Much of this site is greasy: leucine, isoleucine and aromatic side chains line the target's helices, interspersed with charged and polar groups. A binder has to cover the nonpolar surface without crowding it or burying a charge that has no partner. The target is a DUF2507 domain-containing protein from Trichococcus, possibly a single domain of it, and the binder is a 65-residue miniprotein that meets it with two helices. All structures and effects of mutation are computed by a model, not measured.

Target sequence: MNPENENAHIIDNEHFSYLLIRDYLLGNILGEHTDEILYWAGKDLARQFPLKDKQDVYEAMIYCGFGELELLKKDEKTQQYRLSSDLITVRLQNEMASFQLEAGFLAEQIQLTTGIPCEAKSEIIIGKNKKKDVIITIFTE

Starting binder: SREPRLKVLNWWESFLRKVKRMLEGRLSDVKKNGEGEEAEKAIKKYELDIVLVDVAIEMIREQKQ

Backbone model:
């Protein structure tokens, strides 16, 4: 990104609006129901933009502003992804940040593209160096 | 093949308008059923929340230009 501002991310107007809406506005308004509502909203977004295959889903995660997915682990009944971006790095500085919108979107797109019912849960994992990662786990069956 | 960015912004506006309708329902309920200082505080909170959602909707609409 901009080398003169490595300790600060440069965010354009679209990213600023997204941060304001996601991390400050909705959490304060929706309160303890934020994760549930965002999860359903993510599924609603997916249903309005059904995609054809997994590659399209990876690309859509990026243009929706959700971030880049990396498959970490895949078992018969689970898939685990890391979600990352420069924007997520900024968002993780907010303890109220939720990624259930992304979880709902991904679960529904996987169901739409594969026909296999699934659900998801997002988690913020704190590593030994205090680095935070966003992990989305897909549960099928 | 429409611009995916515009479609996402339209979805965000629609979602925020649903949030606004929910808040309007909460405001209506407390005006009809609430009493006392707690009701007055809730009214002020929901009115502020509605203003903030309207600001967010306008920010989304501006990004569509």
């Amino acid at each position: 990104m901009n080398p003169e501002n490595e300790n600060a991310h440069i965010i354009d107007n679209e990213h600023f609006s997204y941060l304001l809406i996601r991390d400050y506005l909705l959490g304060n308004i929706l309160g303890e129901h934020t994760d549930e509502i965002l999860y359903w909203a993510g599924k609603d977004l997916a249903r309005q933009f059904p995609l054809k295959d997994k590659q399209d889903v990876y690309e859509a995660m990026i243009y929706c502003g959700f971030g880049e997915l990396e498959l970490l682990k895949k078992d018969e009944k689970t898939q685990q992804y890391r979600l990352s971006s420069d924007l997520i790095t900024v968002r993780l500085q907010n303890e109220m940040a939720s990624f259930q919108l992304e979880a709902g979107f991904l679960a529904e797109q996987i169901q739409l593209t594969t026909g296999i019912p699934c659900e998801a849960k997002s988690e913020i994992i704190i590593g030994k160096n205090k680095k935070k990662d966003v992990i989305i786990t897909i549960f099928t069956e | 093949s429409r611009e995916p960015r515009l479609k996402v912004l339209n979805w965000w506006e629609s979602f925020l308008r649903k949030v606004k309708r929910m808040l309007e329902g909460r405001l209506s309920d407390v005006k009809k059923n609430g009493e006392g200082e707690e009701a007055e505080k809730a009214i002020k909170k929901y009115e502020l929340d509605i203003v903030l959602v309207d600001v967010a909707i306008e920010m989304i609409r501006e990004q569509k230009q």

Every mutation is in the binder. Each variant is built on and compared with the running best, initially the starting design.

Binder Phe15, in the first helix, rests against target Leu26, Ile37 and Ala41. Is predicted binding preserved, improved, or reduced following p.Phe15Val?

Prediction: Greatly reduced. The model cannot place the binder with confidence. Valine is probably too short to span the patch that the ring covers.

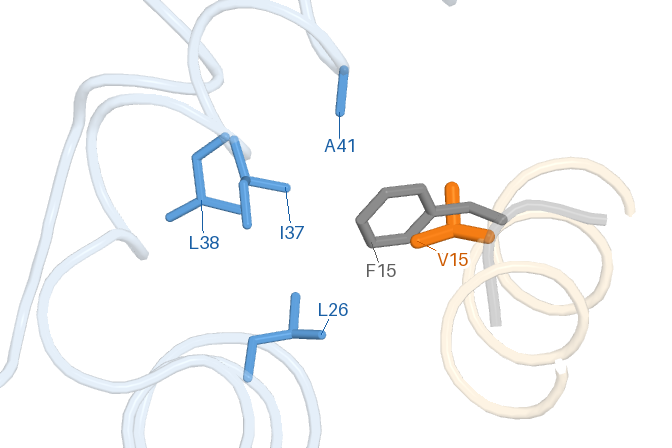
The p.Phe15Val mutation beside target Leu26, Ile37 and Ala41, with the old side chain gray, the new one orange and target residues blue. The close-ups each come from a single predicted structure, whose polar contacts are dashed; the discussion ignores those that don't recur across predictions.

Binder Phe15 covers that same patch, while binder Arg26, farther along the helix, has no lasting target contact. With p.Phe15Leu/p.Arg26Leu, is the binder expected to become less sticky?

Prediction: Yes, much less sticky. Binder Leu15 only grazes target Ala41, and binder Leu26 makes no steady contact. Losing the ring is the likelier cause, though the mutations are not separated.

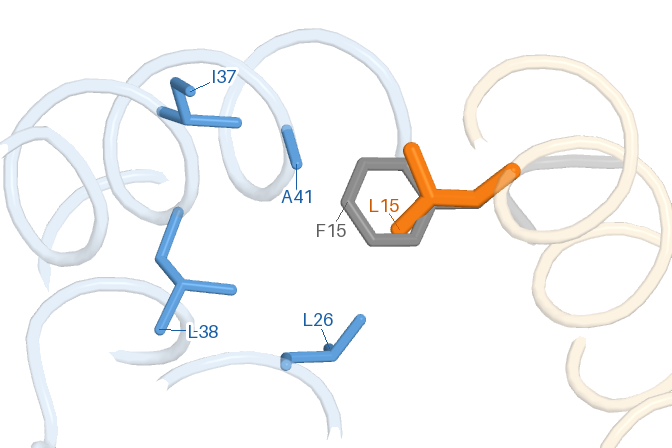
The p.Phe15Leu mutation beside target Leu26, Ile37 and Ala41.

Binder Leu16, in the first helix, just brushes target Leu26. Where does p.Leu16Val land relative to the running best?

Prediction: Below it. Binder Val16 loses that contact, although binder Val19 gains one with target Leu30. Valine's shorter reach and lower helix propensity may both contribute.

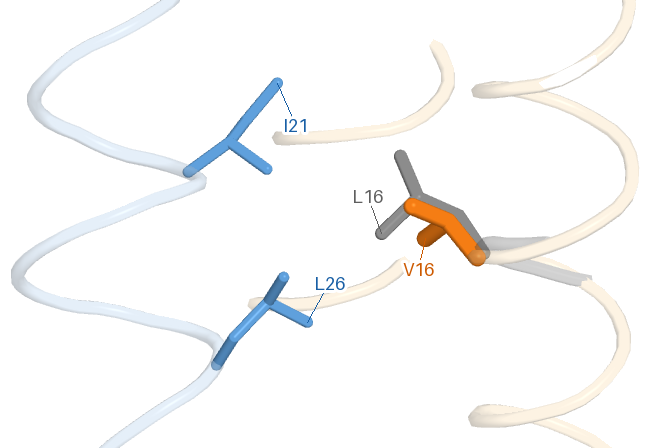
The p.Leu16Val mutation near target Ile21 and Leu26.

Binder Phe15 lies on target Leu26, Ile37 and Ala41. Is predicted binding preserved, improved, or reduced following p.Phe15Met?

Prediction: Greatly reduced, with no reliable docking. Methionine is long and nonpolar, so its poor showing, like valine's and leucine's, suggests a need for a broad, rigid ring.

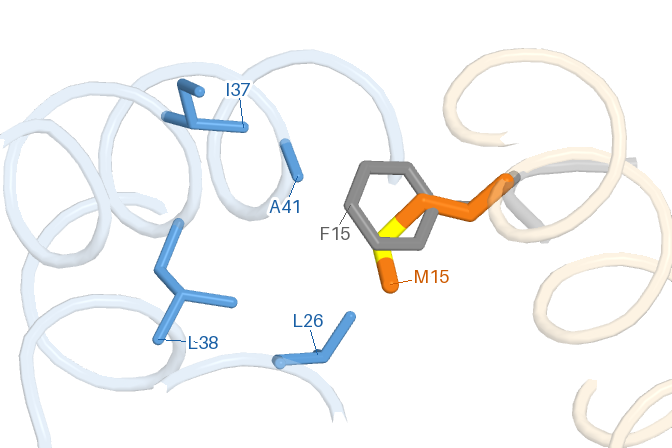
The p.Phe15Met mutation beside target Leu26, Ile37 and Ala41.

Binder Arg5, early in the first helix, lies against target Glu14 and forms a salt bridge with it. Is p.Arg5Lys expected to make the binder less sticky?

Prediction: No, about equally sticky. Binder Lys5 gives up the bridge and only skims target Tyr63, so this ion pair seems dispensable. Arginine stays.

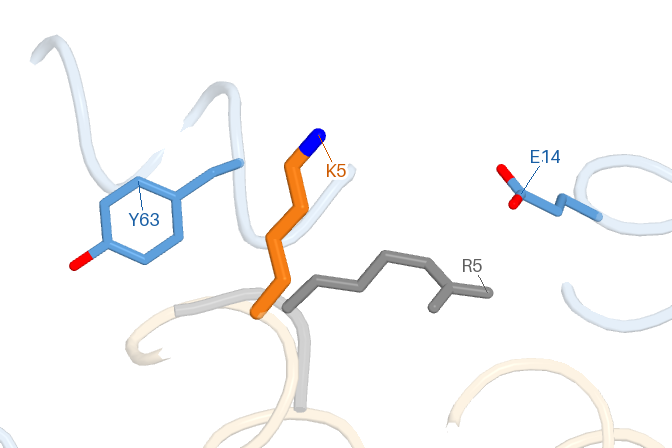
The p.Arg5Lys mutation near target Glu14 and Tyr63.

Binder Trp12, in the first helix, nestles among target Tyr18, Ile21, Arg22, Leu26 and Leu101. Where does p.Trp12Ser land relative to the running best?

Prediction: Far below it, and no dependable complex emerges. Small, polar serine presumably leaves this largely nonpolar pocket empty.

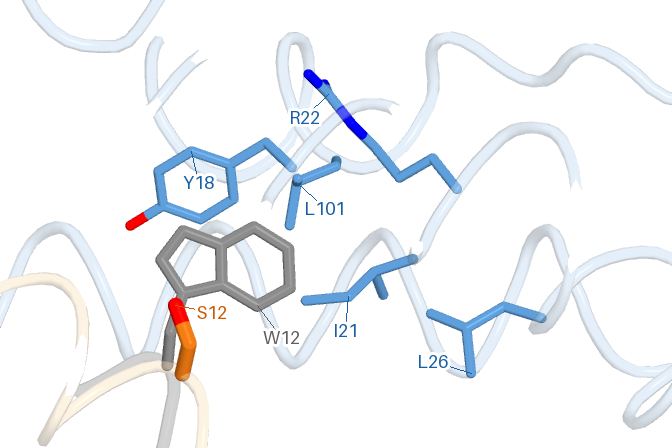
The p.Trp12Ser mutation among target Tyr18, Ile21, Arg22, Leu26 and Leu101.

Binder Trp11 lies on target Ala41 and Leu45 and hydrogen-bonds to target Asp44, while binder Phe15 covers the adjoining patch. Is predicted binding preserved, improved, or reduced following p.Trp11Asn/p.Phe15Val?

Prediction: Greatly reduced, with the binder's placement uncertain. Since p.Phe15Val alone is already this damaging, the asparagine's effect cannot be read.

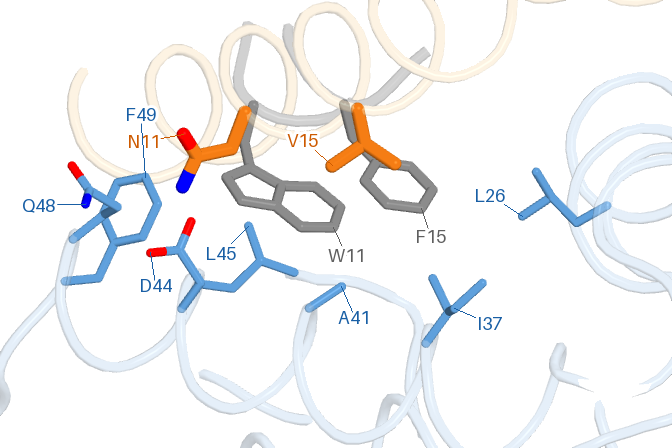
The p.Trp11Asn/p.Phe15Val mutations near target Leu26, Ile37, Ala41, Asp44 and Leu45.

Binder Arg26 has no persistent partner on the target. With p.Arg26Ser, is the binder expected to become less sticky?

Prediction: No, about equally sticky. Serine finds no partner either, so the position appears to matter little in this design. Arginine is retained.

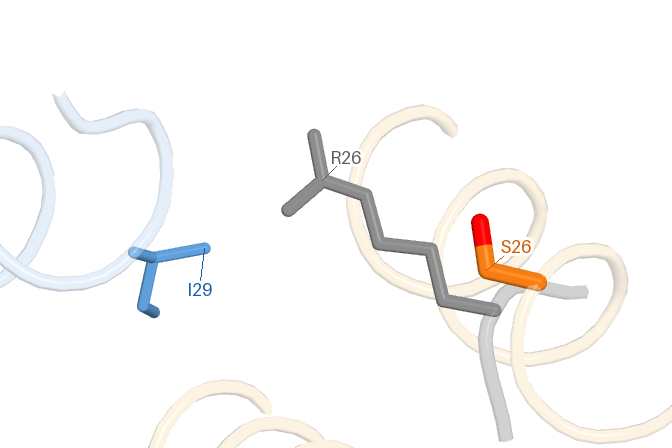
The p.Arg26Ser mutation near target Ile29.

Binder Trp12 fills the pocket around target Ile21 and Leu26, and binder Arg26 holds no steady contact. Where does p.Trp12Asp/p.Arg26Val land relative to the running best?

Prediction: Far below it, without a trustworthy docked arrangement. As with serine at position 12, lost bulk is the likely cause, perhaps compounded by a charge in greasy surroundings. The valine's share is unknown.

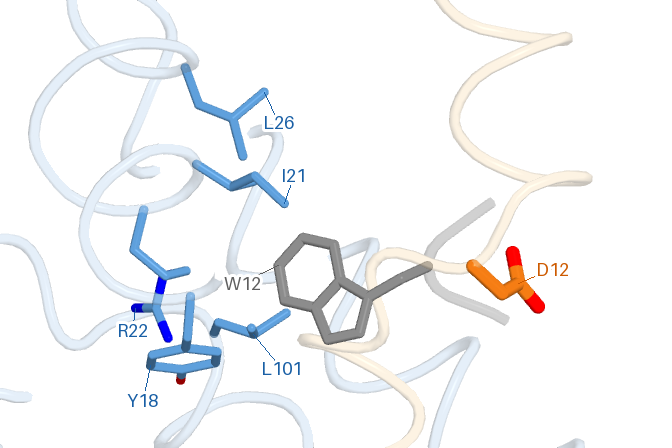
The p.Trp12Asp mutation, with the variant overlaid on the earlier design's pose, among target Tyr18, Ile21, Arg22, Leu26 and Leu101.

Binder Met59, in the second helix, leans on target Ser17 and Leu20. Is predicted binding preserved, improved, or reduced following p.Met59Ile?

Prediction: Preserved. Binder Ile59 only grazes target Ser17, suggesting that close packing here is not essential. Methionine remains.

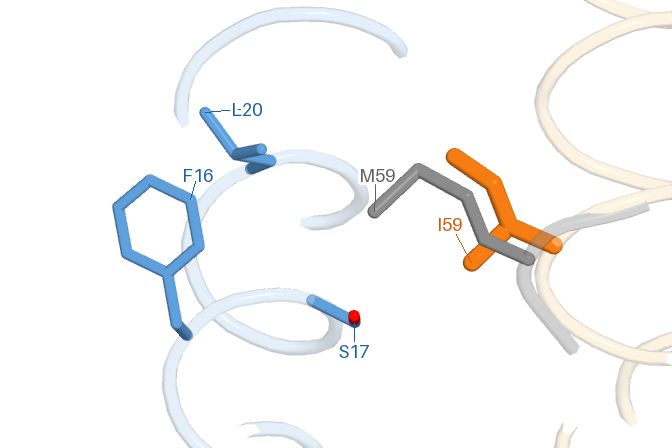
The p.Met59Ile mutation near target Phe16, Ser17 and Leu20.

Binder Pro4, in the first helix, contacts target Tyr63, and binder Asp49, in the second, contacts target Ile29. With p.Pro4Asn/p.Asp49Phe, is the binder expected to become less sticky?

Prediction: No, it becomes stickier, and both mutations enter the running best. Binder Asn4 still meets target Tyr63, while binder Phe49 lies against target Asn28 and Ile29. Elsewhere, binder Val8 reaches the target's own Phe49, binder Val19 meets target Ile29, and binder Arg26 hydrogen-bonds to the backbone of target Ile29. A ring plausibly suits an isoleucine neighbor better than a carboxylate does, but neither mutation is tested alone.

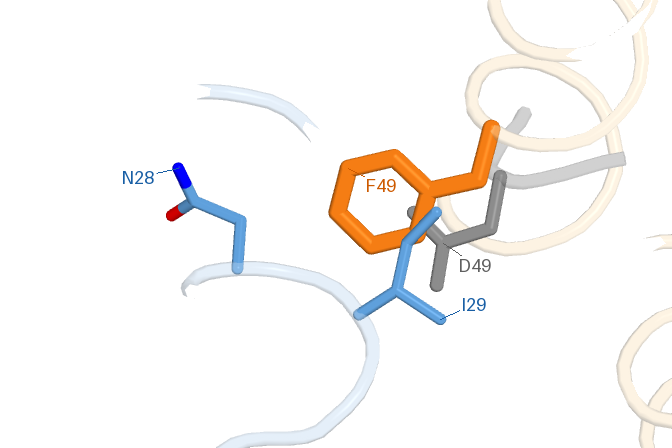
The p.Asp49Phe mutation beside target Asn28 and Ile29.

Binder Arg2, near the amino terminus, has no regular target contact. Where does p.Arg2Lys land relative to the running best?

Prediction: On par. Lysine keeps the charge and likewise stays clear of the target, which probably explains the tie. The mutation is not adopted.

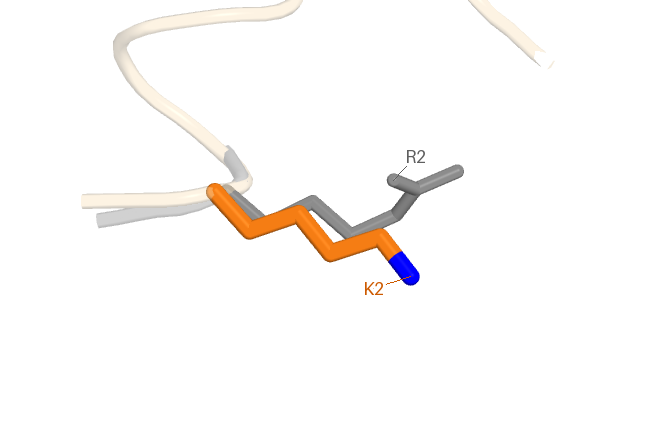
The p.Arg2Lys mutation, with no target residue close enough to draw.

In the running best, binder Trp11 touches target Ala41, Leu45 and Gln48 and hydrogen-bonds to target Asp44. Is predicted binding preserved, improved, or reduced following p.Trp11Phe?

Prediction: Greatly reduced, and the model settles on no convincing complex. Phenylalanine is smaller and lacks the indole NH that can donate a hydrogen bond; either loss could matter.

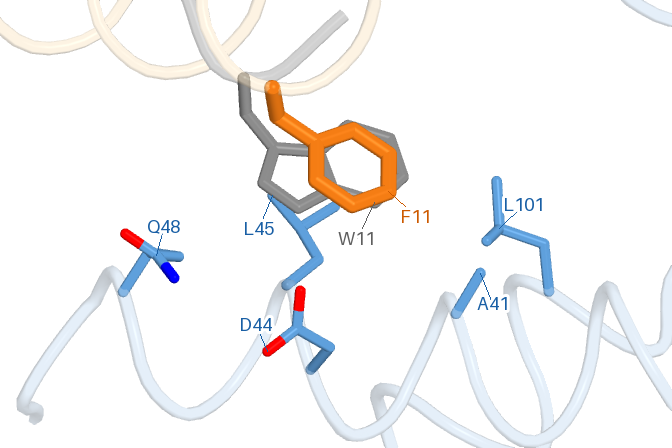
The p.Trp11Phe mutation beside target Ala41, Asp44, Leu45 and Gln48.

Binder Val19, in the first helix, rests on target Ile29. Is p.Val19Ile expected to make the binder less sticky?

Prediction: No, stickier, and this becomes the running best. Binder Ile19 reaches target Leu26 as well as Ile29. The extra carbon seems to improve nonpolar packing, even though binder Arg5 loses its salt bridge and binder Val8 loses a contact with target Tyr63.

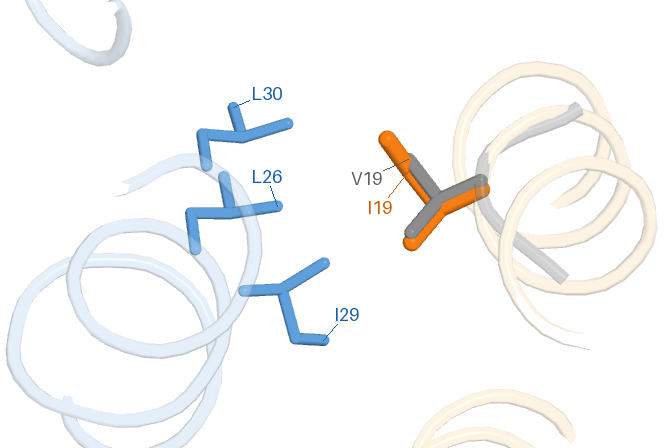
The p.Val19Ile mutation beside target Leu26, Ile29 and Leu30.

Binder Ala56, in the second helix, sits against target Ile21. Where does p.Ala56Leu land relative to the running best?

Prediction: Far below it. Binder Leu56 touches target Ser17, Leu20 and Ile21, and binder Val8 regains target Tyr63. However, binder Trp12, Met59 and Ile60 lose target Leu26, Phe16 and Ile21, respectively. The larger side chain probably wedges a snug interface apart.

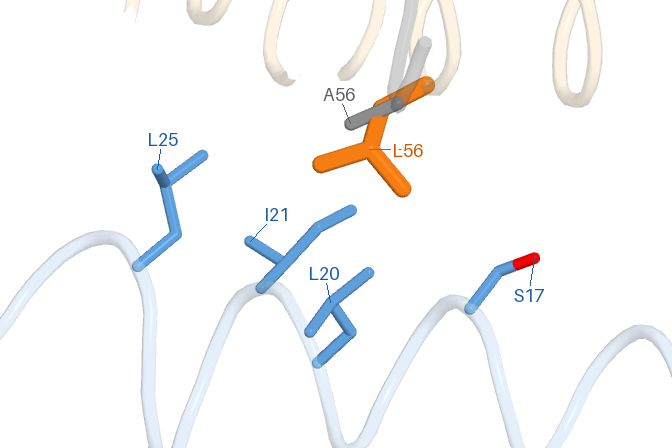
The p.Ala56Leu mutation beside target Ser17, Leu20 and Ile21.

Binder Tyr46, in the second helix, makes no sustained target contact. Is predicted binding preserved, improved, or reduced following p.Tyr46Asp?

Prediction: Improved, and the mutation joins the running best. Binder Asp46 has no steady contact either, but binder Arg5 recovers its salt bridge to target Glu14 and binder Ile19 reaches target Leu30. The effect seems indirect, and the contacts do not reveal its cause.

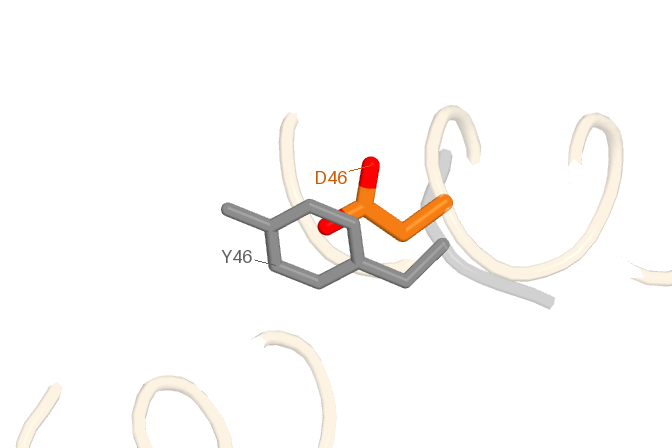
The p.Tyr46Asp mutation, with no target residue close enough to draw.

Binder Trp11 lies on target Ala41 and Leu45 and hydrogen-bonds to target Asp44, while binder Ala56 abuts target Ile21. With p.Trp11Phe/p.Ala56Leu, is the binder expected to become less sticky?

Prediction: Yes, much less sticky. Binder Phe11 keeps that packing but not the hydrogen bond, and binder Leu56 meets target Leu20 and Ile21. Binder Trp12 again loses target Leu26, and binder Met59 loses target Phe16 and Ser17. Each mutation is costly alone, so both probably contribute.

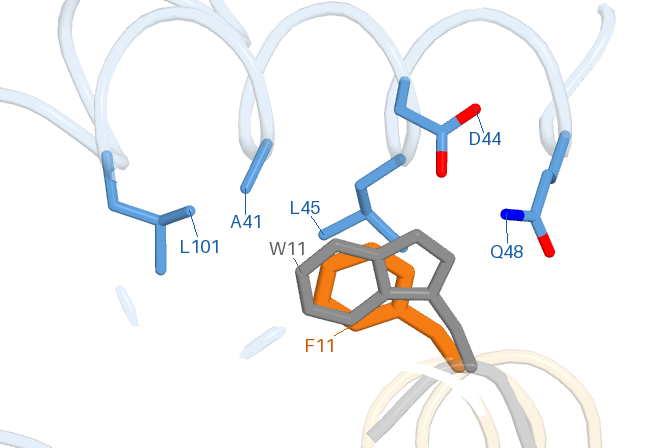
The p.Trp11Phe mutation beside target Ala41, Asp44 and Leu45.

The best design overall carries p.Pro4Asn/p.Val19Ile/p.Tyr46Asp/p.Asp49Phe. It is predicted to bind far better than the starting design, with a confidently modelled interface.

Final binder: SRENRLKVLNWWESFLRKIKRMLEGRLSDVKKNGEGEEAEKAIKKDELFIVLVDVAIEMIREQKQ

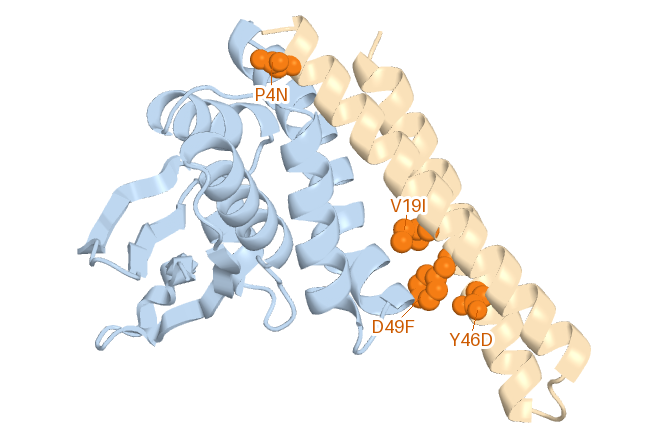
The final complex, with the target pale blue, the binder pale orange and side chains that differ from the start as orange spheres.

For this target, the predictions favor an interface carried by aromatic side chains on the binder's first helix. Binder Trp11 covers target Ala41 and Leu45 while hydrogen-bonding to Asp44, binder Trp12 fills the pocket around target Tyr18, Ile21 and Leu101, and binder Phe15 spans target Leu26, Ile37 and Ala41. Beside them, the binder does better with leucine than valine at 16, and with isoleucine than valine at 19, facing target Leu26, Ile29 and Leu30.

On the binder's second helix, the predictions favor a small alanine at 56 against target Ile21, aspartate at 46 for reasons unclear, and phenylalanine at 49 against target Ile29, the last tested only together with binder Asn4. Binder positions 2, 5, 26 and 59 tolerate the single substitutions tried. What the predictions warn against is shrinking the aromatic anchors, making them polar, or adding bulk at binder position 56.